Mutating a nanobody against a Nif11 domain-containing protein

The starting design was a 117-residue nanobody whose three CDR loops sat against a mostly helical patch of a Nif11 domain-containing protein from Spirochaetota. All structures and binding effects here were computed rather than measured, and could be mistaken.

Target: MNNAKDFITKIQTDSSFRISLYEYDKKNDLFDFLKESGYSFTEIELENTLNQMLTRCQYQEIGEQLETIKIWWNMLLM

Starting nanobody, numbered sequentially rather than by an antibody scheme: QVQLAESGGGLVQPGGSLRLSCSASGGNFVLMTVGWYRQAPGKQRELVASIGIFLDSTTNYADSVKGRFTISRDNVEKRVYLEMNNLKPEDTAVYYCNAELRGVDYWGQGTQVTVSS

In CDR2, Phe54 lay against the target's Ile11, Arg18, Tyr22, Thr68, Ile69 and Trp72, with Leu55 alongside. Ile53 touched the target's Tyr22, and Asp56 paired with its Arg18. CDR1 residues 28 to 31 covered the target's Tyr22, Ile71, Trp72 and Met75, while Arg102 in CDR3 reached its Asp25. Each trial mutated the best nanobody so far, called the parent sequence.

In trial 1, the binder bearing valine 30 to serine and arginine 102 to lysine was predicted to engage the target far less tightly than the parent sequence. Val30 had rested on the target's Ile71 and Trp72, a greasy surface probably ill suited to serine. Lysine kept the positive charge, but no reliable pose emerged to show its contacts.

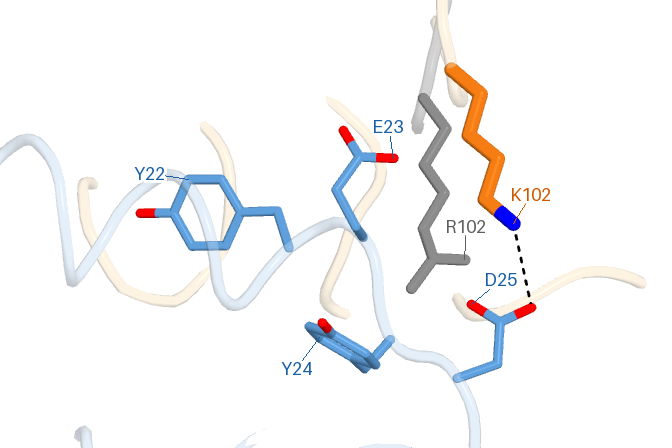
Arginine 102 to lysine near the target's Tyr22 and Asp25, with the old side chain gray, the new one orange and target residues blue. Throughout, dashed lines are the polar contacts of just the one model drawn; the text counts only contacts that most of the models share.

Trial 2, leucine 31 to methionine with phenylalanine 54 to histidine, was classified by the calculations as strongly affinity-reducing. The complex could not be modelled confidently. Leu31 had touched the target's Tyr22 and Trp72, and methionine preserved its nonpolar character, whereas histidine brought polar nitrogens to Phe54's largely hydrophobic site.

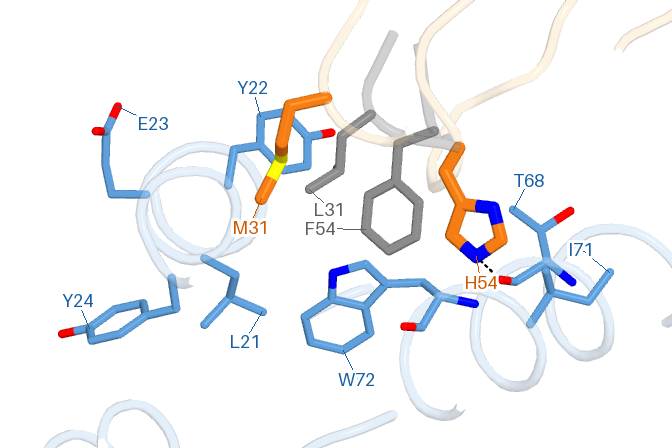
Both mutations, at 31 and 54, with the target's Tyr22, Thr68 and Trp72.

Trial 3's variant, asparagine 28 to glutamate with phenylalanine 54 to leucine, was predicted to be a much weaker binder, with no dependable pose. Glutamate added charge where Asn28 had touched the target's Met75, and leucine may have been too small to replace the ring.

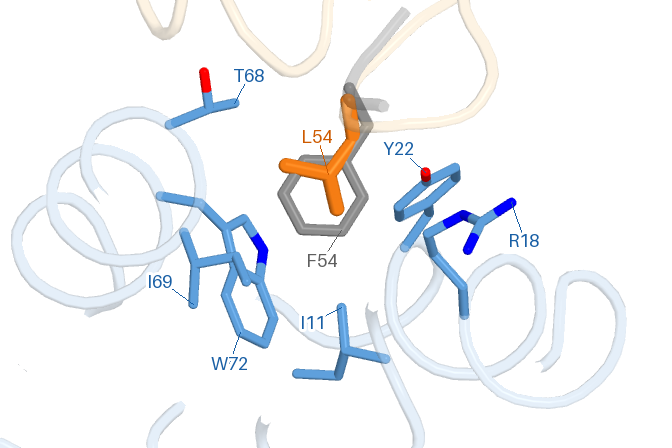
Phenylalanine 54 to leucine with the target's Ile11, Ile69 and Trp72.

In trial 4, changing valine 30 to histidine and leucine 55 to methionine was predicted to hurt binding badly. Leu55 had fitted against the target's Ile11, Arg18, Gln65, Thr68 and Ile69. Losing these compact, branched side chains may have loosened the packing, though the placement was too uncertain to tell.

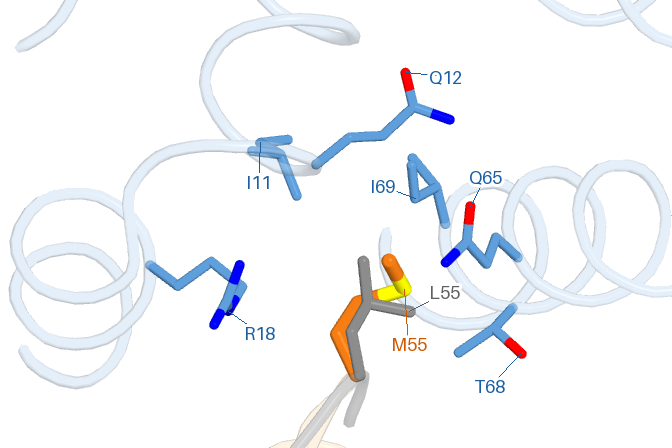
Leucine 55 to methionine with the target's Ile11, Gln65 and Ile69.

With phenylalanine 29 to proline and leucine 31 to asparagine, trial 5's affinity was estimated to be far below that of the parent sequence. No trustworthy pose resulted. Proline removed the ring that had touched the target's Met75 and could have distorted CDR1, while asparagine offered little to the target's aromatic Tyr22 and Trp72.

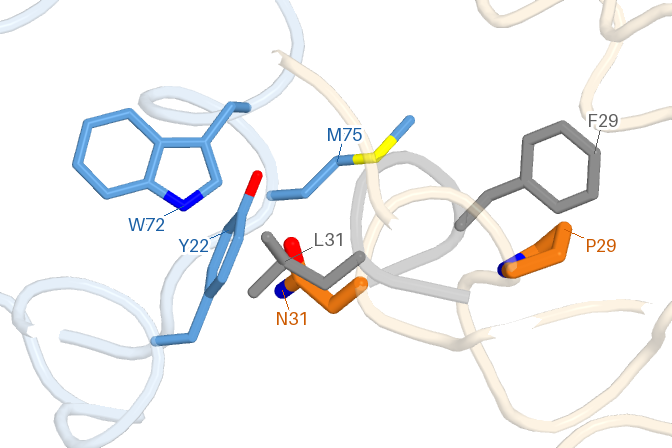
The mutations at 29 and 31 with the target's Tyr22, Trp72 and Met75.

For trial 6, the calculations indicated that phenylalanine 54 to leucine with arginine 102 to glutamate strongly disfavored complex formation. Arg102 had formed a salt bridge with the target's Asp25 and a hydrogen bond to its Tyr22 backbone. Glutamate would be expected to repel that aspartate, although the pose was unresolved and the ring at 54 was also gone.

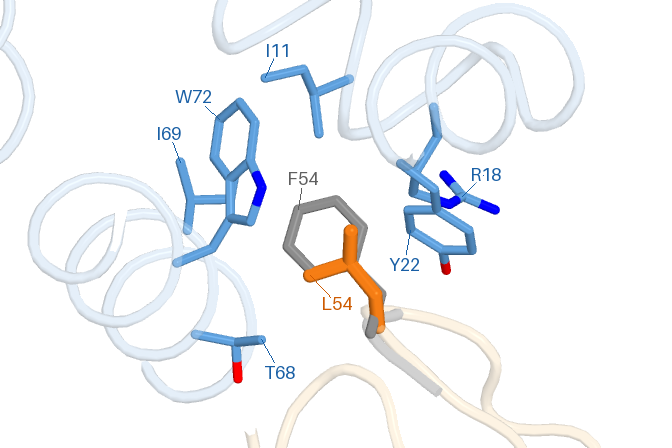
Phenylalanine 54 to leucine beside the target's Arg18, Tyr22 and Thr68.

In trial 7, the binder carrying leucine 31 to tyrosine and phenylalanine 54 to tyrosine was predicted to hold the target far less tightly, and found no convincing position. Both residues had touched the target's Tyr22 and Trp72, where extra bulk and hydroxyl groups may have been hard to accommodate.

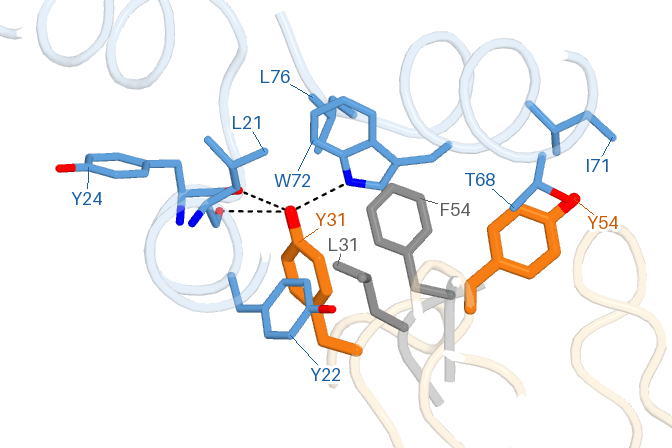
Tyrosines at 31 and 54 with the target's Tyr22, Thr68 and Trp72.

Trial 8, leucine 55 to phenylalanine with arginine 102 to lysine, was classed as affinity-reducing in the model. Phe55 kept leucine's contacts and added the target's Gln12. Lys102 retained the salt bridge to the target's Asp25 but lost the backbone hydrogen bond. That loss or a poorer fit of the larger ring could have been responsible.

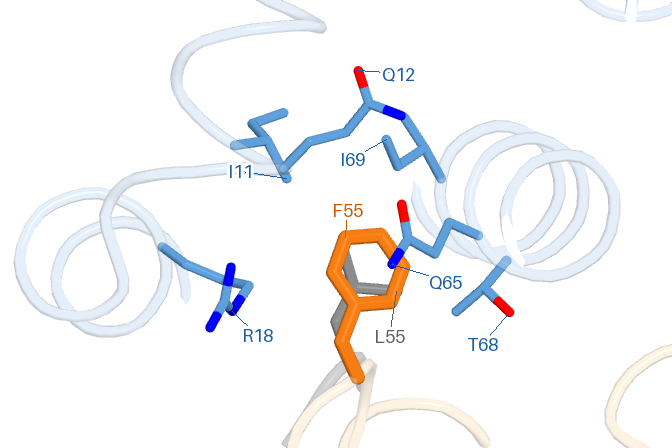
Leucine 55 to phenylalanine with the target's Ile11, Gln12 and Gln65.

Trial 9's variant, leucine 31 to tryptophan with isoleucine 53 to phenylalanine, was computed to be a weaker binder than the parent sequence. Trp31 additionally reached the target's Ile19 and Leu21, but Phe53 made no lasting contact. The binder's Phe54 and Asp56 lost touch with the target's Tyr22, and its Lys78 left Met75. Despite gains elsewhere, the larger rings seemed to shift the fit unfavorably.

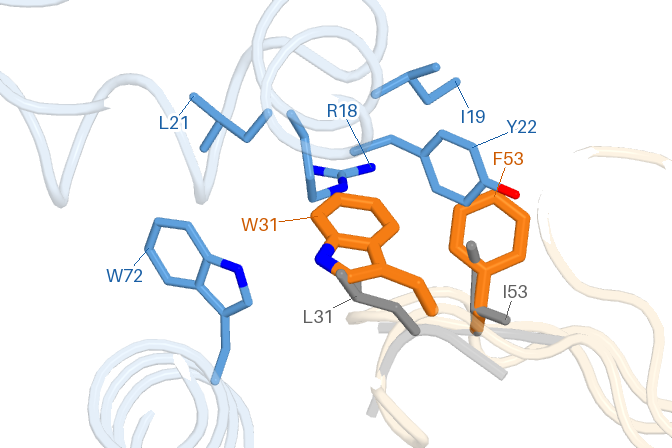
Tryptophan 31 and phenylalanine 53 with the target's Leu21, Tyr22 and Trp72.

In trial 10, changing leucine 31 to methionine and isoleucine 53 to leucine was predicted to help binding. Both kept their partners: the target's Tyr22 and Trp72 for Met31, and Tyr22 for Leu53. The binder's Val30 gained the target's Met75, and framework residues Asn75 and Val76 met its Ile71, though Phe54 lost Tyr22. Reshaping the side chains with little added bulk may have let the nanobody settle better. This pair became part of the parent sequence.

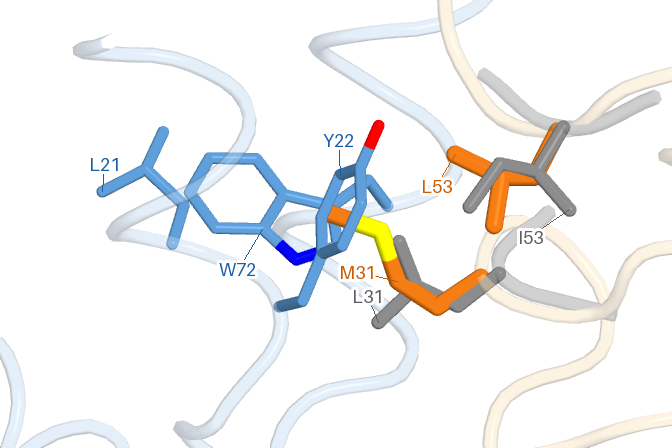
Methionine 31 and leucine 53 with the target's Leu21, Tyr22 and Trp72.

With valine 30 to phenylalanine and phenylalanine 54 to tyrosine, trial 11's estimated affinity was much lower than that of the new parent sequence. The pose was unreliable. A ring may have crowded Val30's site on the target's Ile71, Trp72 and Met75, and the hydroxyl at 54 was again a suspect.

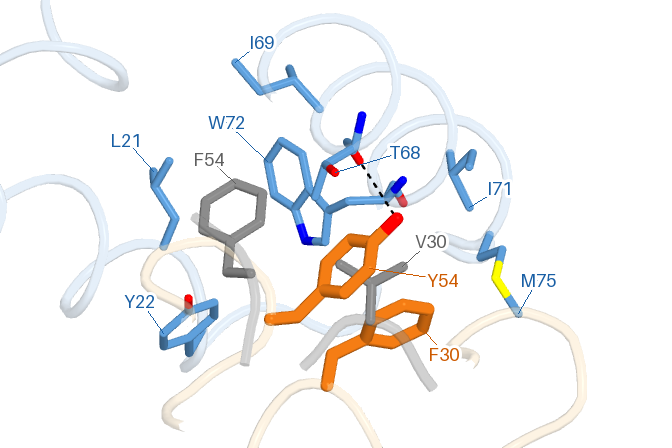
Phenylalanine 30 and tyrosine 54 with the target's Ile71, Trp72 and Met75.

Calculations for trial 12 indicated that asparagine 28 to arginine with phenylalanine 29 to tyrosine weighed heavily against complex formation. Both original residues had touched the target's Met75. Added charge and polarity might not suit that spot, but without a credible pose the contacts gave no explanation.

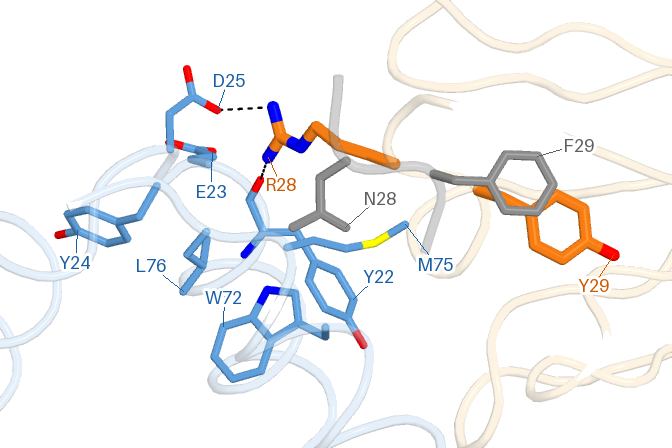
Arginine 28 and tyrosine 29 with the target's Asp25, Trp72 and Met75.

In trial 13, the binder with phenylalanine 54 to arginine and arginine 102 to tyrosine was predicted to engage far less tightly, with no settled placement. It put a positive charge into the hydrophobic site, near the target's Arg18, and removed the one that had paired with its Asp25.

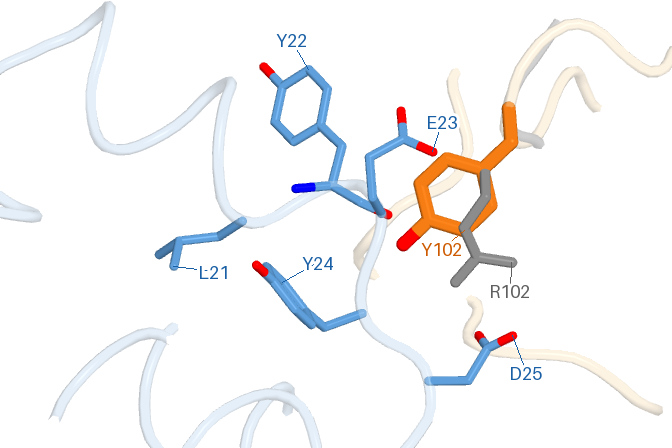
Arginine 102 to tyrosine, laid onto the earlier design's pose, near the target's Tyr22 and Asp25.

Trial 14, phenylalanine 54 to aspartate with arginine 102 to histidine, fell in the strongly affinity-reducing class by prediction, and its pose was uncertain. Aspartate would be costly to bury against the target's Ile11 and Ile69, and short, mostly neutral histidine was an unlikely partner for its Asp25.

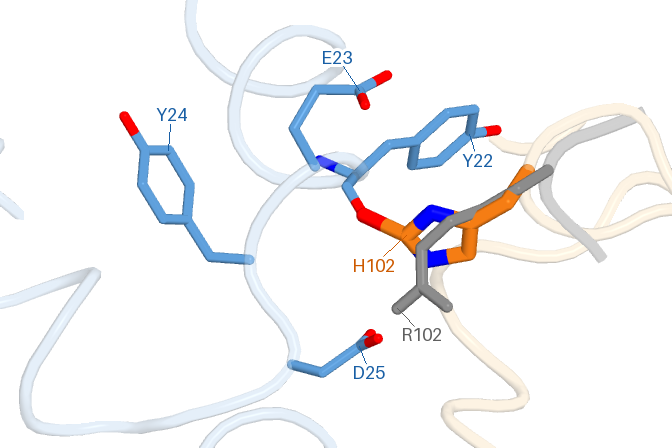
Arginine 102 to histidine near the target's Glu23 and Asp25.

Trial 15's variant, phenylalanine 29 to asparagine with phenylalanine 54 to tyrosine, was expected to be a far weaker binder. Again no dependable complex formed. Asparagine gave up the nonpolar ring beside the target's Met75, and tyrosine at 54 had now fared poorly with three different companions, suggesting that the site disliked a hydroxyl.

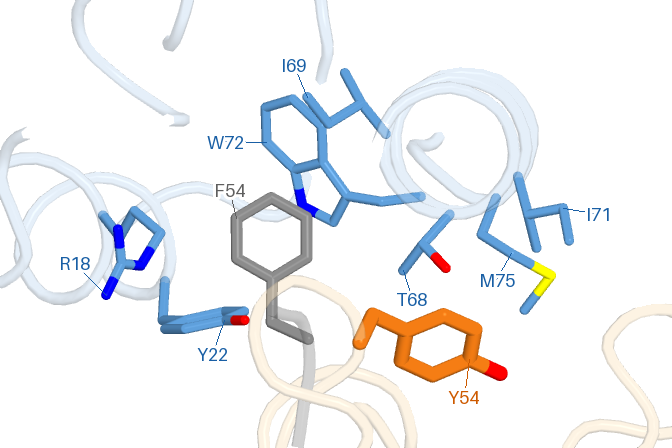
Phenylalanine 54 to tyrosine with the target's Arg18, Ile69 and Trp72.

In trial 16, changing leucine 55 to tyrosine and aspartate 56 to glutamine hurt predicted binding severely, leaving the pose in doubt. Neutral glutamine could not reproduce Asp56's salt bridge with the target's Arg18, and tyrosine may have overfilled leucine's site.

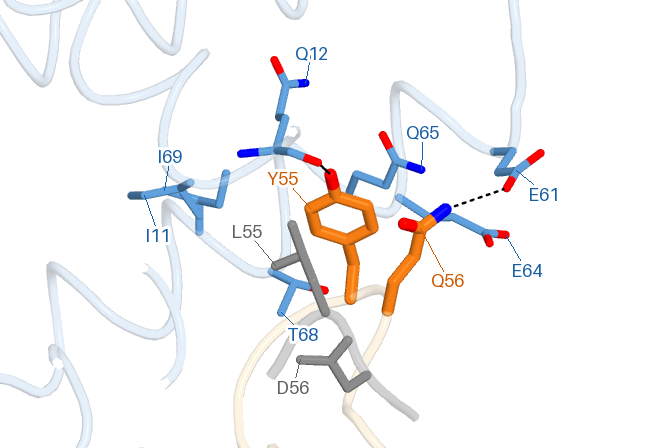
Tyrosine 55 and glutamine 56 with the target's Ile11, Gln65 and Ile69.

With asparagine 28 to methionine and aspartate 56 to asparagine, trial 17's affinity was estimated to be far lower, with no reliable pose. Methionine looked chemically compatible with the target's Met75, while asparagine kept aspartate's shape without its charge. Losing the bridge to the target's Arg18 was therefore a plausible cause, though not isolated.

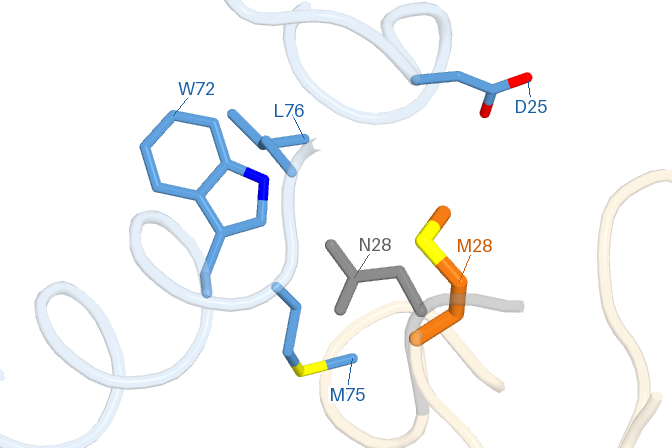
Asparagine 28 to methionine near the target's Trp72, Met75 and Leu76.

For trial 18, the calculations indicated that leucine 53 to lysine with arginine 102 to lysine favored complex formation. Lys53 still lay on the target's Tyr22, presumably through its hydrocarbon stem, and the binder's Phe54 regained that tyrosine. Lys102 kept the salt bridge to the target's Asp25 and the contact with Glu23, while its backbone hydrogen bond moved from Tyr22 to Glu23. Lys102 had also appeared in two weaker variants, so its value may have depended on its companions. Both mutations were kept.

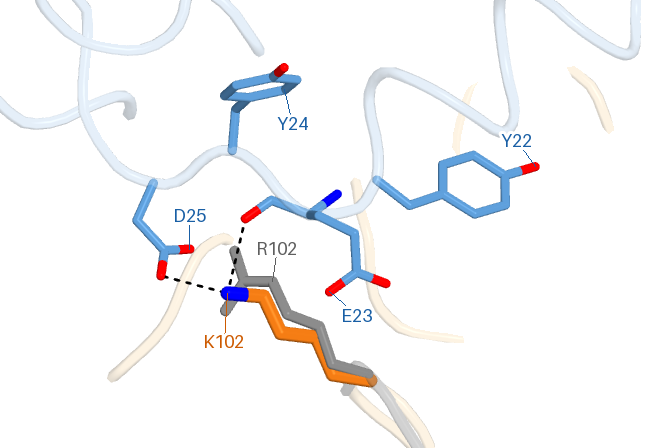
Arginine 102 to lysine with the target's Tyr22, Glu23 and Asp25.

That design was the best overall, with a confidently modelled interface and far better predicted binding than the start. It carried leucine 31 to methionine, isoleucine 53 to lysine and arginine 102 to lysine.

Final nanobody: QVQLAESGGGLVQPGGSLRLSCSASGGNFVMMTVGWYRQAPGKQRELVASIGKFLDSTTNYADSVKGRFTISRDNVEKRVYLEMNNLKPEDTAVYYCNAELKGVDYWGQGTQVTVSS

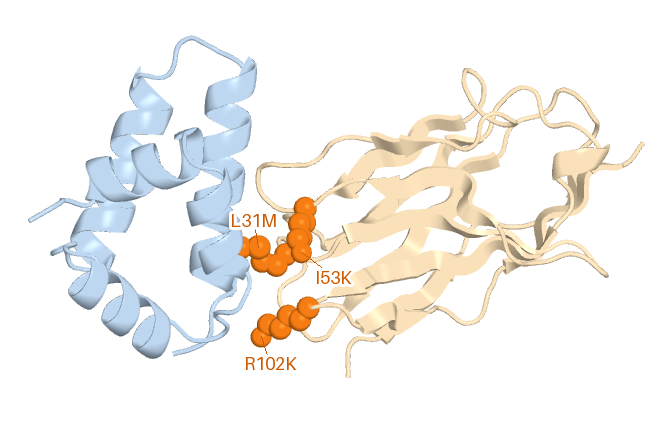
The final complex, with the target pale blue, the binder pale orange and side chains differing from the start as orange spheres.

Since mutations always came in pairs, preferences at single positions remained inferences. The predictions favored a hydrophobic core of Phe54 and Leu55 against the target's Ile11, Thr68 and Ile69, with compact Val30 and flexible Met31 on its Trp72. Position 53 did best with a nonaromatic chain able to lie on the target's Tyr22. Around that core, they favored Asp56 opposite the target's Arg18, and lysine or arginine at 102 opposite its Asp25. They argued against replacing Phe54, putting rings at 30, 31, 53 or 55, disturbing Asn28 or Phe29, or removing either salt bridge.